Client: The target is a serine kinase from Alphaproteobacteria, possibly a single domain: MNGHSKQILIVNKRGLHARASAKFVAAAAAMDGTTVTVTKDSNSALGGSILGLMMLGAAKGDTITLTVEGEAAAARLVELAMLVETGFGED

The starting minibinder is: SELTPKQIDAALSEILRNHPEILGEKFQEFDDEVEALGTPLSNAELVEAMSAAVHRRKAYLRRRGLINQ

This is the structural model for those sequences.
């Protein structure tokens, strides 16, 4: 009910590789009271699972859906989306 | 020995929670190794590679005196 979602294009060369997934998980783990779900096609992973995120196989040019539910979901979606939209700080 | 996916996630979560300073450089080494293969890993190959990566990260932390195991 207090959930927010956004479709985001993966832009970094390596996509959701180990380092990018770890950065995402670190950001999501700081968001107490929030449930983060990442979906690619018909597969979903919890935002707290580095291996789960990697197994989505999200590559540059793929679209993922971030879903954030719970405390401060709108603001936290913006924060996580920015991390993805900026390519996890990678060139 | 090879870890299961559940064991890998638990170990990575513990490392990330207790030793966030390993983000970046140490996971970059893993990603560089995967890129050097030139082909995408299957899920089974990823589990095997991540199990080895977890062991290497724990060894690194032990050498730094940051964990006892």
């Amino acid at each position: 009910m207090n959930g927010h979602s956004k479709q985001i294009l993966i832009v970094n060369k390596r996509g959701l590789h180990a380092r990018a997934s770890a950065k995402f998980v670190a950001a999501a783990a700081a968001m107490d009271g929030t449930t983060v779900t990442v979906t690619k096609d018909s597969n979903s992973a919890l935002g707290g699972s580095i291996l789960g995120l990697m197994m989505l196989g999200a590559a540059k040019g793929d679209t993922i859906t971030l879903t954030v539910e719970g405390e401060a979901a709108a603001a936290r979606l913006v924060e996580l989306a920015m991390l993805v939209e900026t390519g996890f700080g990678e060139d | 020995s090879e870890l299961t996916p559940k064991q890998i996630d638990a170990a990575l979560s513990e490392i990330l929670r207790n030793h966030p300073e390993i983000l970046g450089e140490k996971f970059q080494e893993f990603d560089d190794e995967v890129e050097a293969l030139g082909t995408p890993l299957s899920n089974a190959e990823l589990v095997e590679a991540m199990s080895a990566a977890v062991h290497r990260r724990k060894a690194y932390l032990r050498r730094r005196g940051l964990i006892n195991q």

Where do they meet?

Consultant: The target offers a largely hydrophobic helical surface, including Ala18, Ala22, Val25, Ala26, Ile50, Leu51 and Met54, bordered by its Lys13, Arg14, His17, Arg19, Gly48 and Ser49. All structures here are predicted, and the binding outcomes are computed from them, not measured.

Client: Call the best design so far the template. Does the L16P and E35Q design bind more or less avidly?

Consultant: Far less avidly, by prediction. In the template, Leu16 in helix 1 rests against target Val25 and Ala26, while Glu35 in helix 2 forms salt bridges with target Lys13 and Arg14. No reliable pose remains. Proline may disrupt the helix and glutamine removes a charge, so either could be responsible.

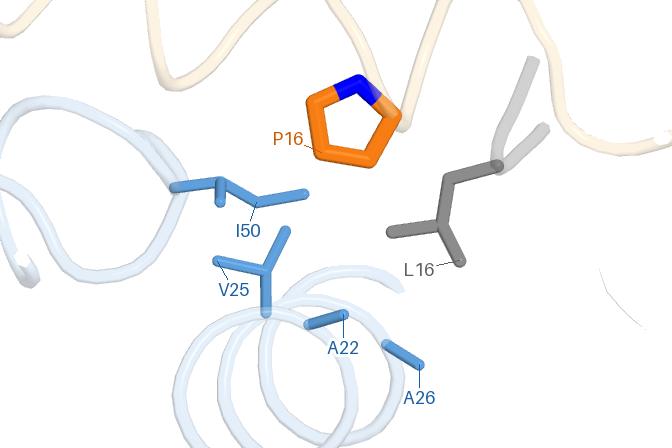
L16P overlaid on the template's pose, with the old side chain gray, the new one orange, and target residues, including Val25 and Ala26, blue. Only one of the repeated predictions is pictured each time, with dashes for its possible hydrogen bonds; some don't hold up in repeat predictions, and the text doesn't count them.

Client: What is the expected effect of I8K with L23F?

Consultant: They are expected to diminish binding greatly. Binder Ile8 in helix 1 meets target Leu51, and binder Leu23 in helix 2 meets target Ala22. The new pose is uncertain; a charge beside leucine or a ring against alanine may fit poorly.

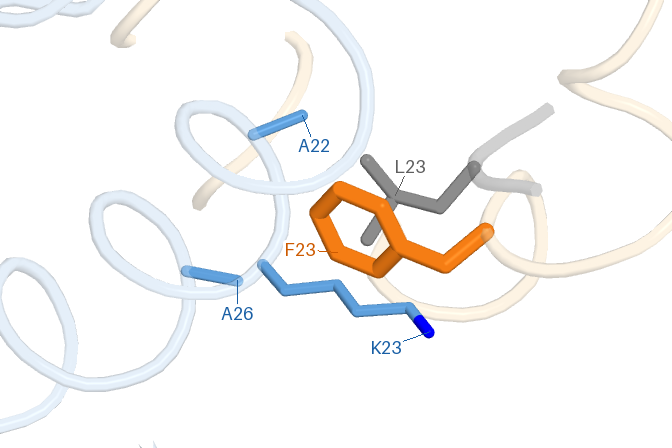
L23F beside target Ala22, Lys23 and Ala26.

Client: Which direction does binding move with L16F and E35V?

Consultant: Sharply downward in the prediction, with no dependable pose. Phenylalanine may crowd target Val25 and Ala26, while valine cannot keep the salt bridges to target Lys13 and Arg14.

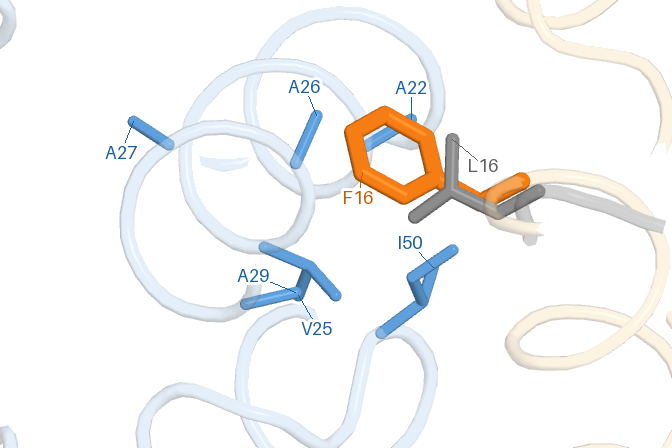
L16F overlaid on the template's pose near target Val25 and Ala26.

Client: Claim: L12P makes a better binder. Agree or disagree?

Consultant: Disagree; it is predicted to bind far worse. Binder Leu12 lies against target Ile50, and the proline design finds no convincing placement. Proline lacks a backbone amide hydrogen, so it probably distorts helix 1 besides removing hydrophobic bulk.

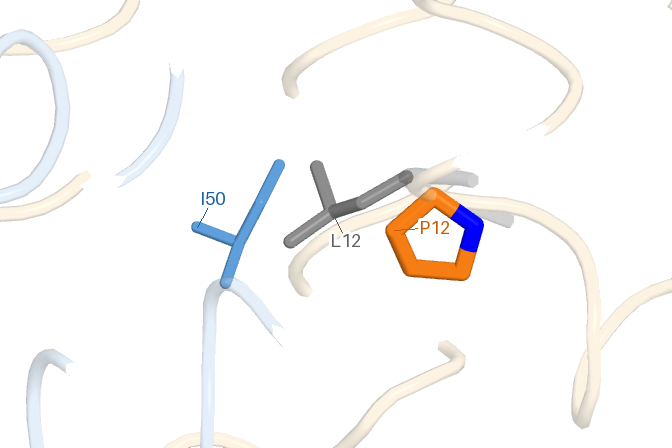
L12P beside target Ile50.

Client: Does E2M help or hurt?

Consultant: It helps predicted binding and joins the template. Neither glutamate nor methionine at this binder loop position touches the target consistently, so the contacts do not explain the gain.

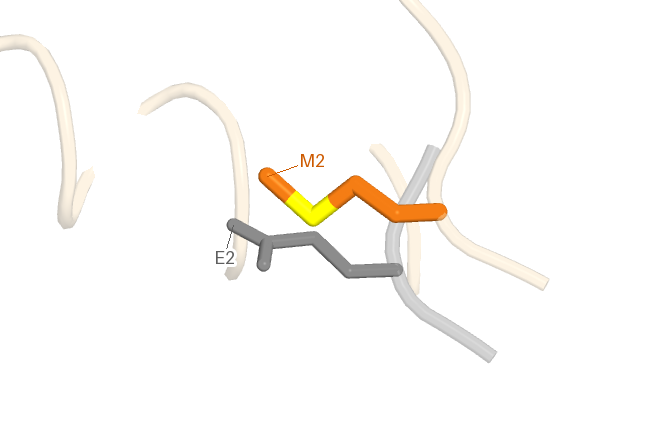
E2M, with no target residue near enough to draw.

Client: Is S13M with Q28E a gain or a loss?

Consultant: A large predicted loss. Binder Ser13 in helix 1 only grazes target Gly48, while binder Gln28 in helix 2 hydrogen-bonds to target Arg19. Glutamate might seem suited to arginine, but the pair gives no trustworthy pose, and the cause stays unclear.

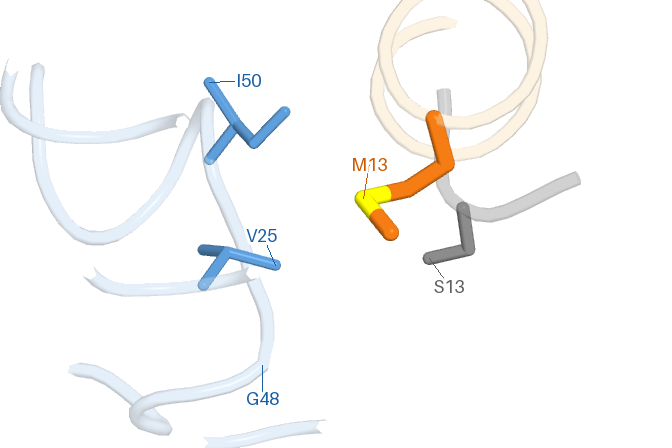
S13M near target Val25, Gly48 and Ile50.

Client: Does the N43Y and L46V design bind more or less avidly than the template?

Consultant: Far less avidly, as modelled. In binder helix 3, Asn43 touches target Met55, and Leu46 covers target Leu51 and Met54. The new design has no settled pose. Tyrosine could be too large, or valine too short.

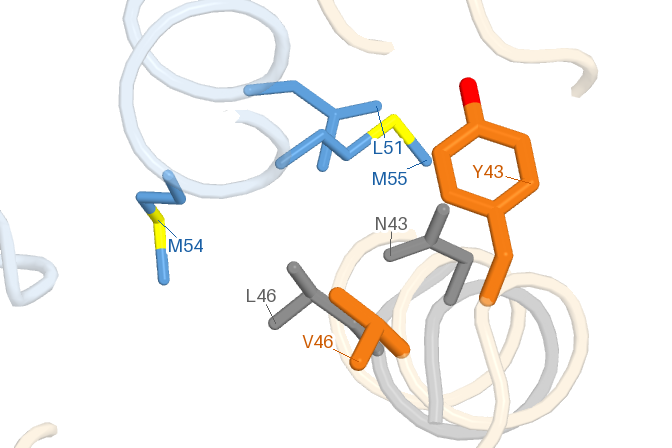
N43Y and L46V overlaid on the template's pose near target Leu51, Met54 and Met55.

Client: What should I expect from L12A with L46I?

Consultant: Much weaker predicted binding, without a reliable pose. Alanine probably cannot reach target Ile50 as leucine does. Isoleucine keeps the hydrophobicity but branches nearer the backbone, which may spoil the fit against target Leu51 and Met54.

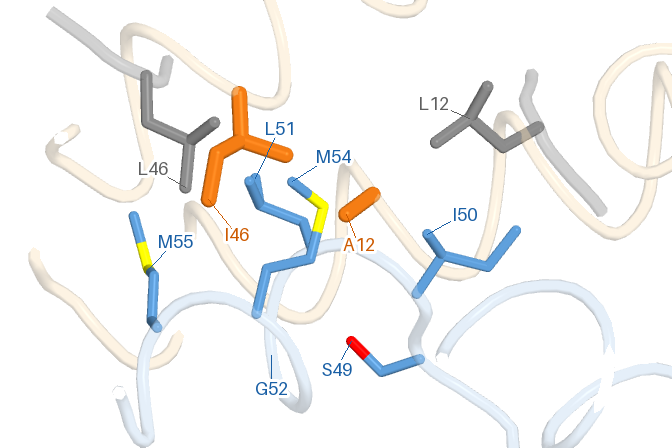
L12A and L46I overlaid on the template's pose near target Ile50, Leu51 and Met54.

Client: Which way does binding move with D9L and Q28W?

Consultant: Steeply downward, by prediction. Binder Asp9 in helix 1 hydrogen-bonds to target Ser49 and the backbone of target Ile50 and Leu51, which a leucine side chain cannot do. Tryptophan may also upset the contact with target Arg19. No credible pose emerges.

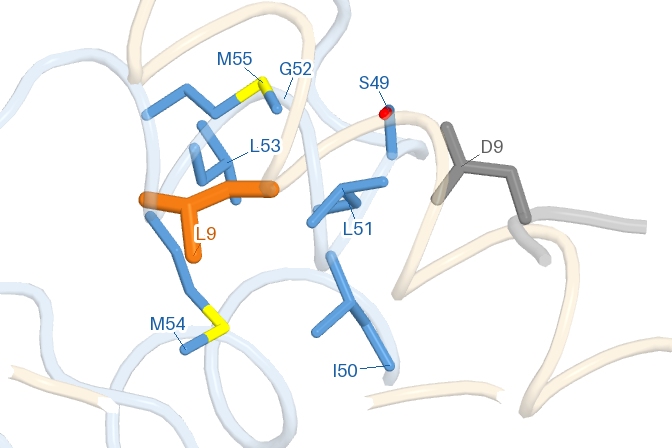
D9L overlaid on the template's pose near target Ser49, Ile50 and Leu51.

Client: Claim: N43F improves on the template. Agree or disagree?

Consultant: Disagree; computed binding is far worse, and the pose becomes uncertain. Phenylalanine might look a natural partner for target Met55, yet both aromatic replacements of binder Asn43 accompany large losses, suggesting little room there.

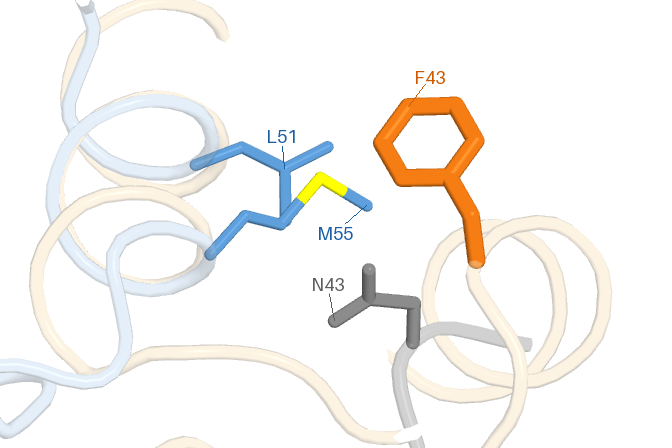
N43F overlaid on the template's pose near target Leu51 and Met55.

Client: Do D31Q and D32W help or hurt?

Consultant: They hurt predicted binding badly. In binder helix 2, Asp31 hydrogen-bonds to target His17 and the backbone of target Ala18 and Arg19, while Asp32 forms a salt bridge with target Arg14. Removing both charges beside this basic patch may explain why no clear pose survives.

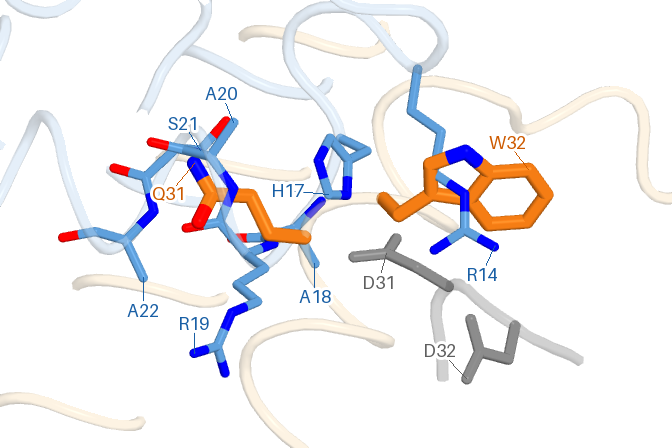
D31Q and D32W overlaid on the template's pose near target Arg14, His17, Ala18 and Arg19.

Client: Is D9H a gain or a loss?

Consultant: A heavy loss in the prediction, with no dependable placement. This isolates binder Asp9. Its compact carboxylate probably accepts hydrogen bonds from target Ser49 and the adjoining backbone in a way the histidine ring cannot match.

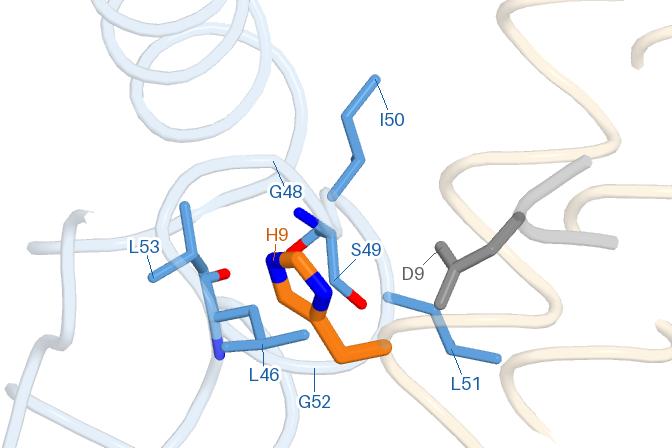
D9H overlaid on the template's pose near target Ser49, Ile50 and Leu51.

Client: With S13N and F27L, is binding more or less avid?

Consultant: More avid, by prediction, and both enter the template. Binder Asn13 hydrogen-bonds to the backbone of target Gly48, which serine only brushes. In helix 2, binder Phe27 contacts target Ala18, Arg19, Ala22 and Ile50, whereas leucine keeps only Ala18. Binder Gln28 also loses its hydrogen bond and packing with target Arg19. The new bond may outweigh these losses, but neither replacement appears alone.

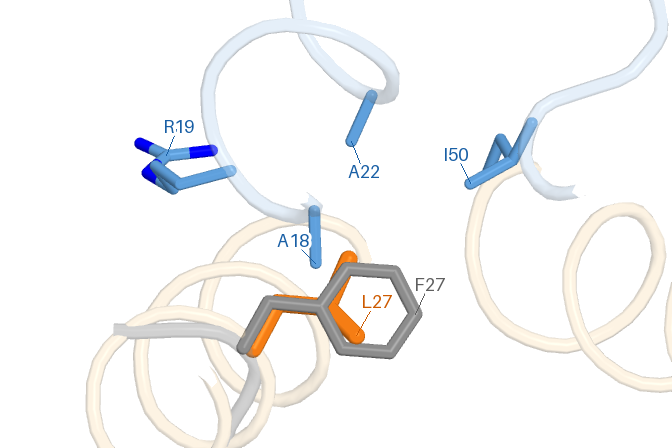
F27L beside target Ala18, Arg19, Ala22 and Ile50.

Client: What is the expected effect of L16M?

Consultant: Essentially none is expected, so the template keeps leucine. Methionine retains contact with target Val25 and Ala26 and also reaches target Ala22 and Ile50. Touching more residues need not improve a design.

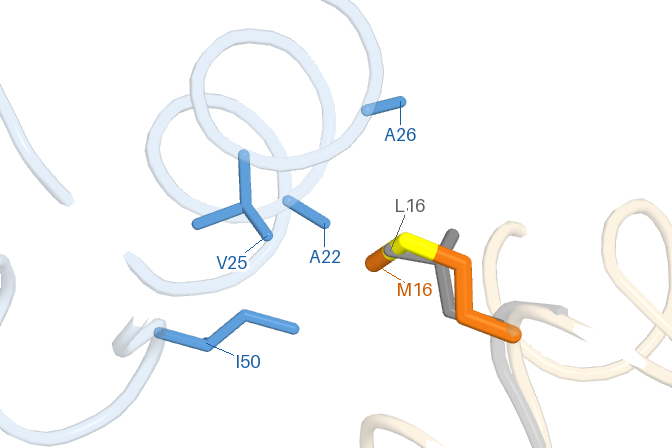
L16M beside target Ala22, Val25, Ala26 and Ile50.

Client: Where does binding go with D9T and D31Q?

Consultant: Far downward, as computed, leaving no reliable pose. Both binder aspartates hydrogen-bond to the target's backbone. Threonine and glutamine are polar too, but probably lack the necessary charge or geometry at one or both sites.

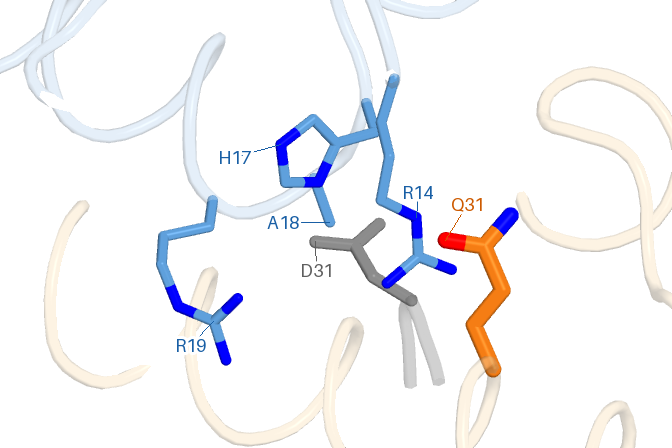
D31Q beside target Arg14, His17, Ala18 and Arg19.

Client: Claim: Q28E with E35Y beats the template. Agree or disagree?

Consultant: Disagree; it is predicted to bind far worse, with its pose unresolved. Binder Gln28 now only skims target Arg14 and Arg19, while binder Glu35 still pairs with target Lys13 and Arg14. Losing those salt bridges is a plausible cause, though Q28E may contribute.

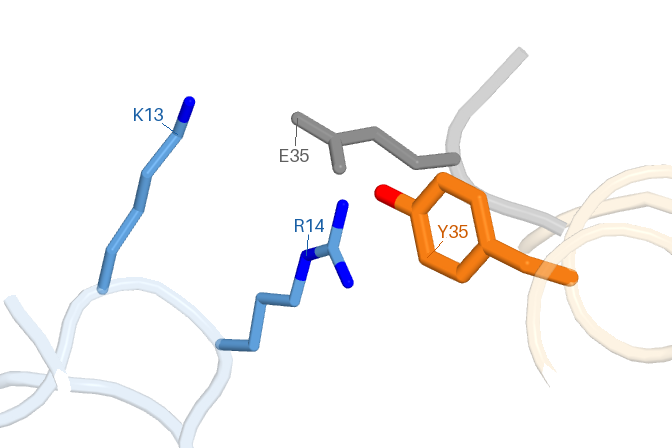
E35Y overlaid on the template's pose near target Lys13 and Arg14.

Client: Do T39I and R57I help or hurt?

Consultant: They help predicted binding greatly, and the template takes both. Binder position 39 lies in a loop and 57 in helix 3, and neither has a persistent target contact before or after. Binder Phe30 newly touches target Ala18. The isoleucines might adjust the binder's own packing, but the contacts hardly explain so large a gain.

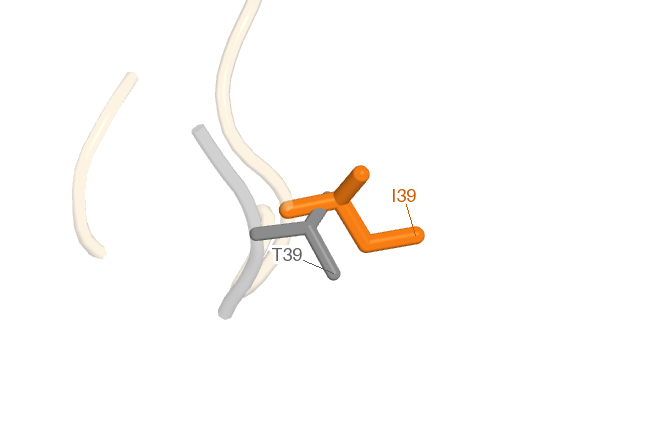
T39I, with no target residue near enough to draw.

Client: Is D31R with E35W a gain or a loss?

Consultant: A large computed loss, with no convincing pose. Arginine replaces the aspartate bonded to target His17 and the nearby backbone, putting positive charge beside a basic patch. Tryptophan removes binder Glu35's remaining salt bridge, to target Arg14. Either could be damaging.

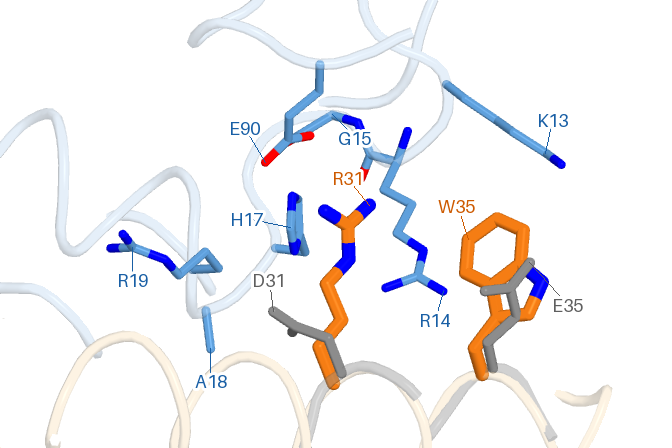
D31R and E35W overlaid on the template's pose near target Lys13, Arg14, His17 and Arg19.

Client: Which design is best overall?

Consultant: The one carrying E2M, S13N, F27L, T39I and R57I, which has a confidently modelled interface and is predicted to bind far better than the start: SMLTPKQIDAALNEILRNHPEILGEKLQEFDDEVEALGIPLSNAELVEAMSAAVHRIKAYLRRRGLINQ

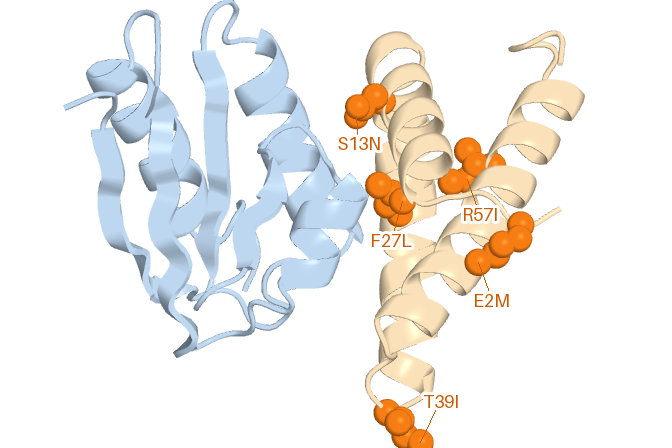
The final complex, with the target pale blue, the binder pale orange and side chains that differ from the start as orange spheres.

Client: What does this target want from a binder?

Consultant: The predictions favor a hydrophobic center with precisely placed acids. Binder Asp9 bonds to target Ser49 and the adjoining backbone, binder Asp31 does likewise at target His17, and binder Asp32 and Glu35 pair with target Arg14. The evidence is clearest for Asp9, since the others change only in pairs.

In the center, they favor aliphatic side chains at binder positions 8, 12, 16 and 46, covering target Val25, Ala26, Ile50, Leu51 and Met54, with methionine tolerated at 16. They also favor binder Asn13 together with Leu27 and, away from the interface, Met2 and the Ile39 and Ile57 pair. They disfavor proline in helix 1, aromatic rings at binder position 43, and designs that give up the interface acids.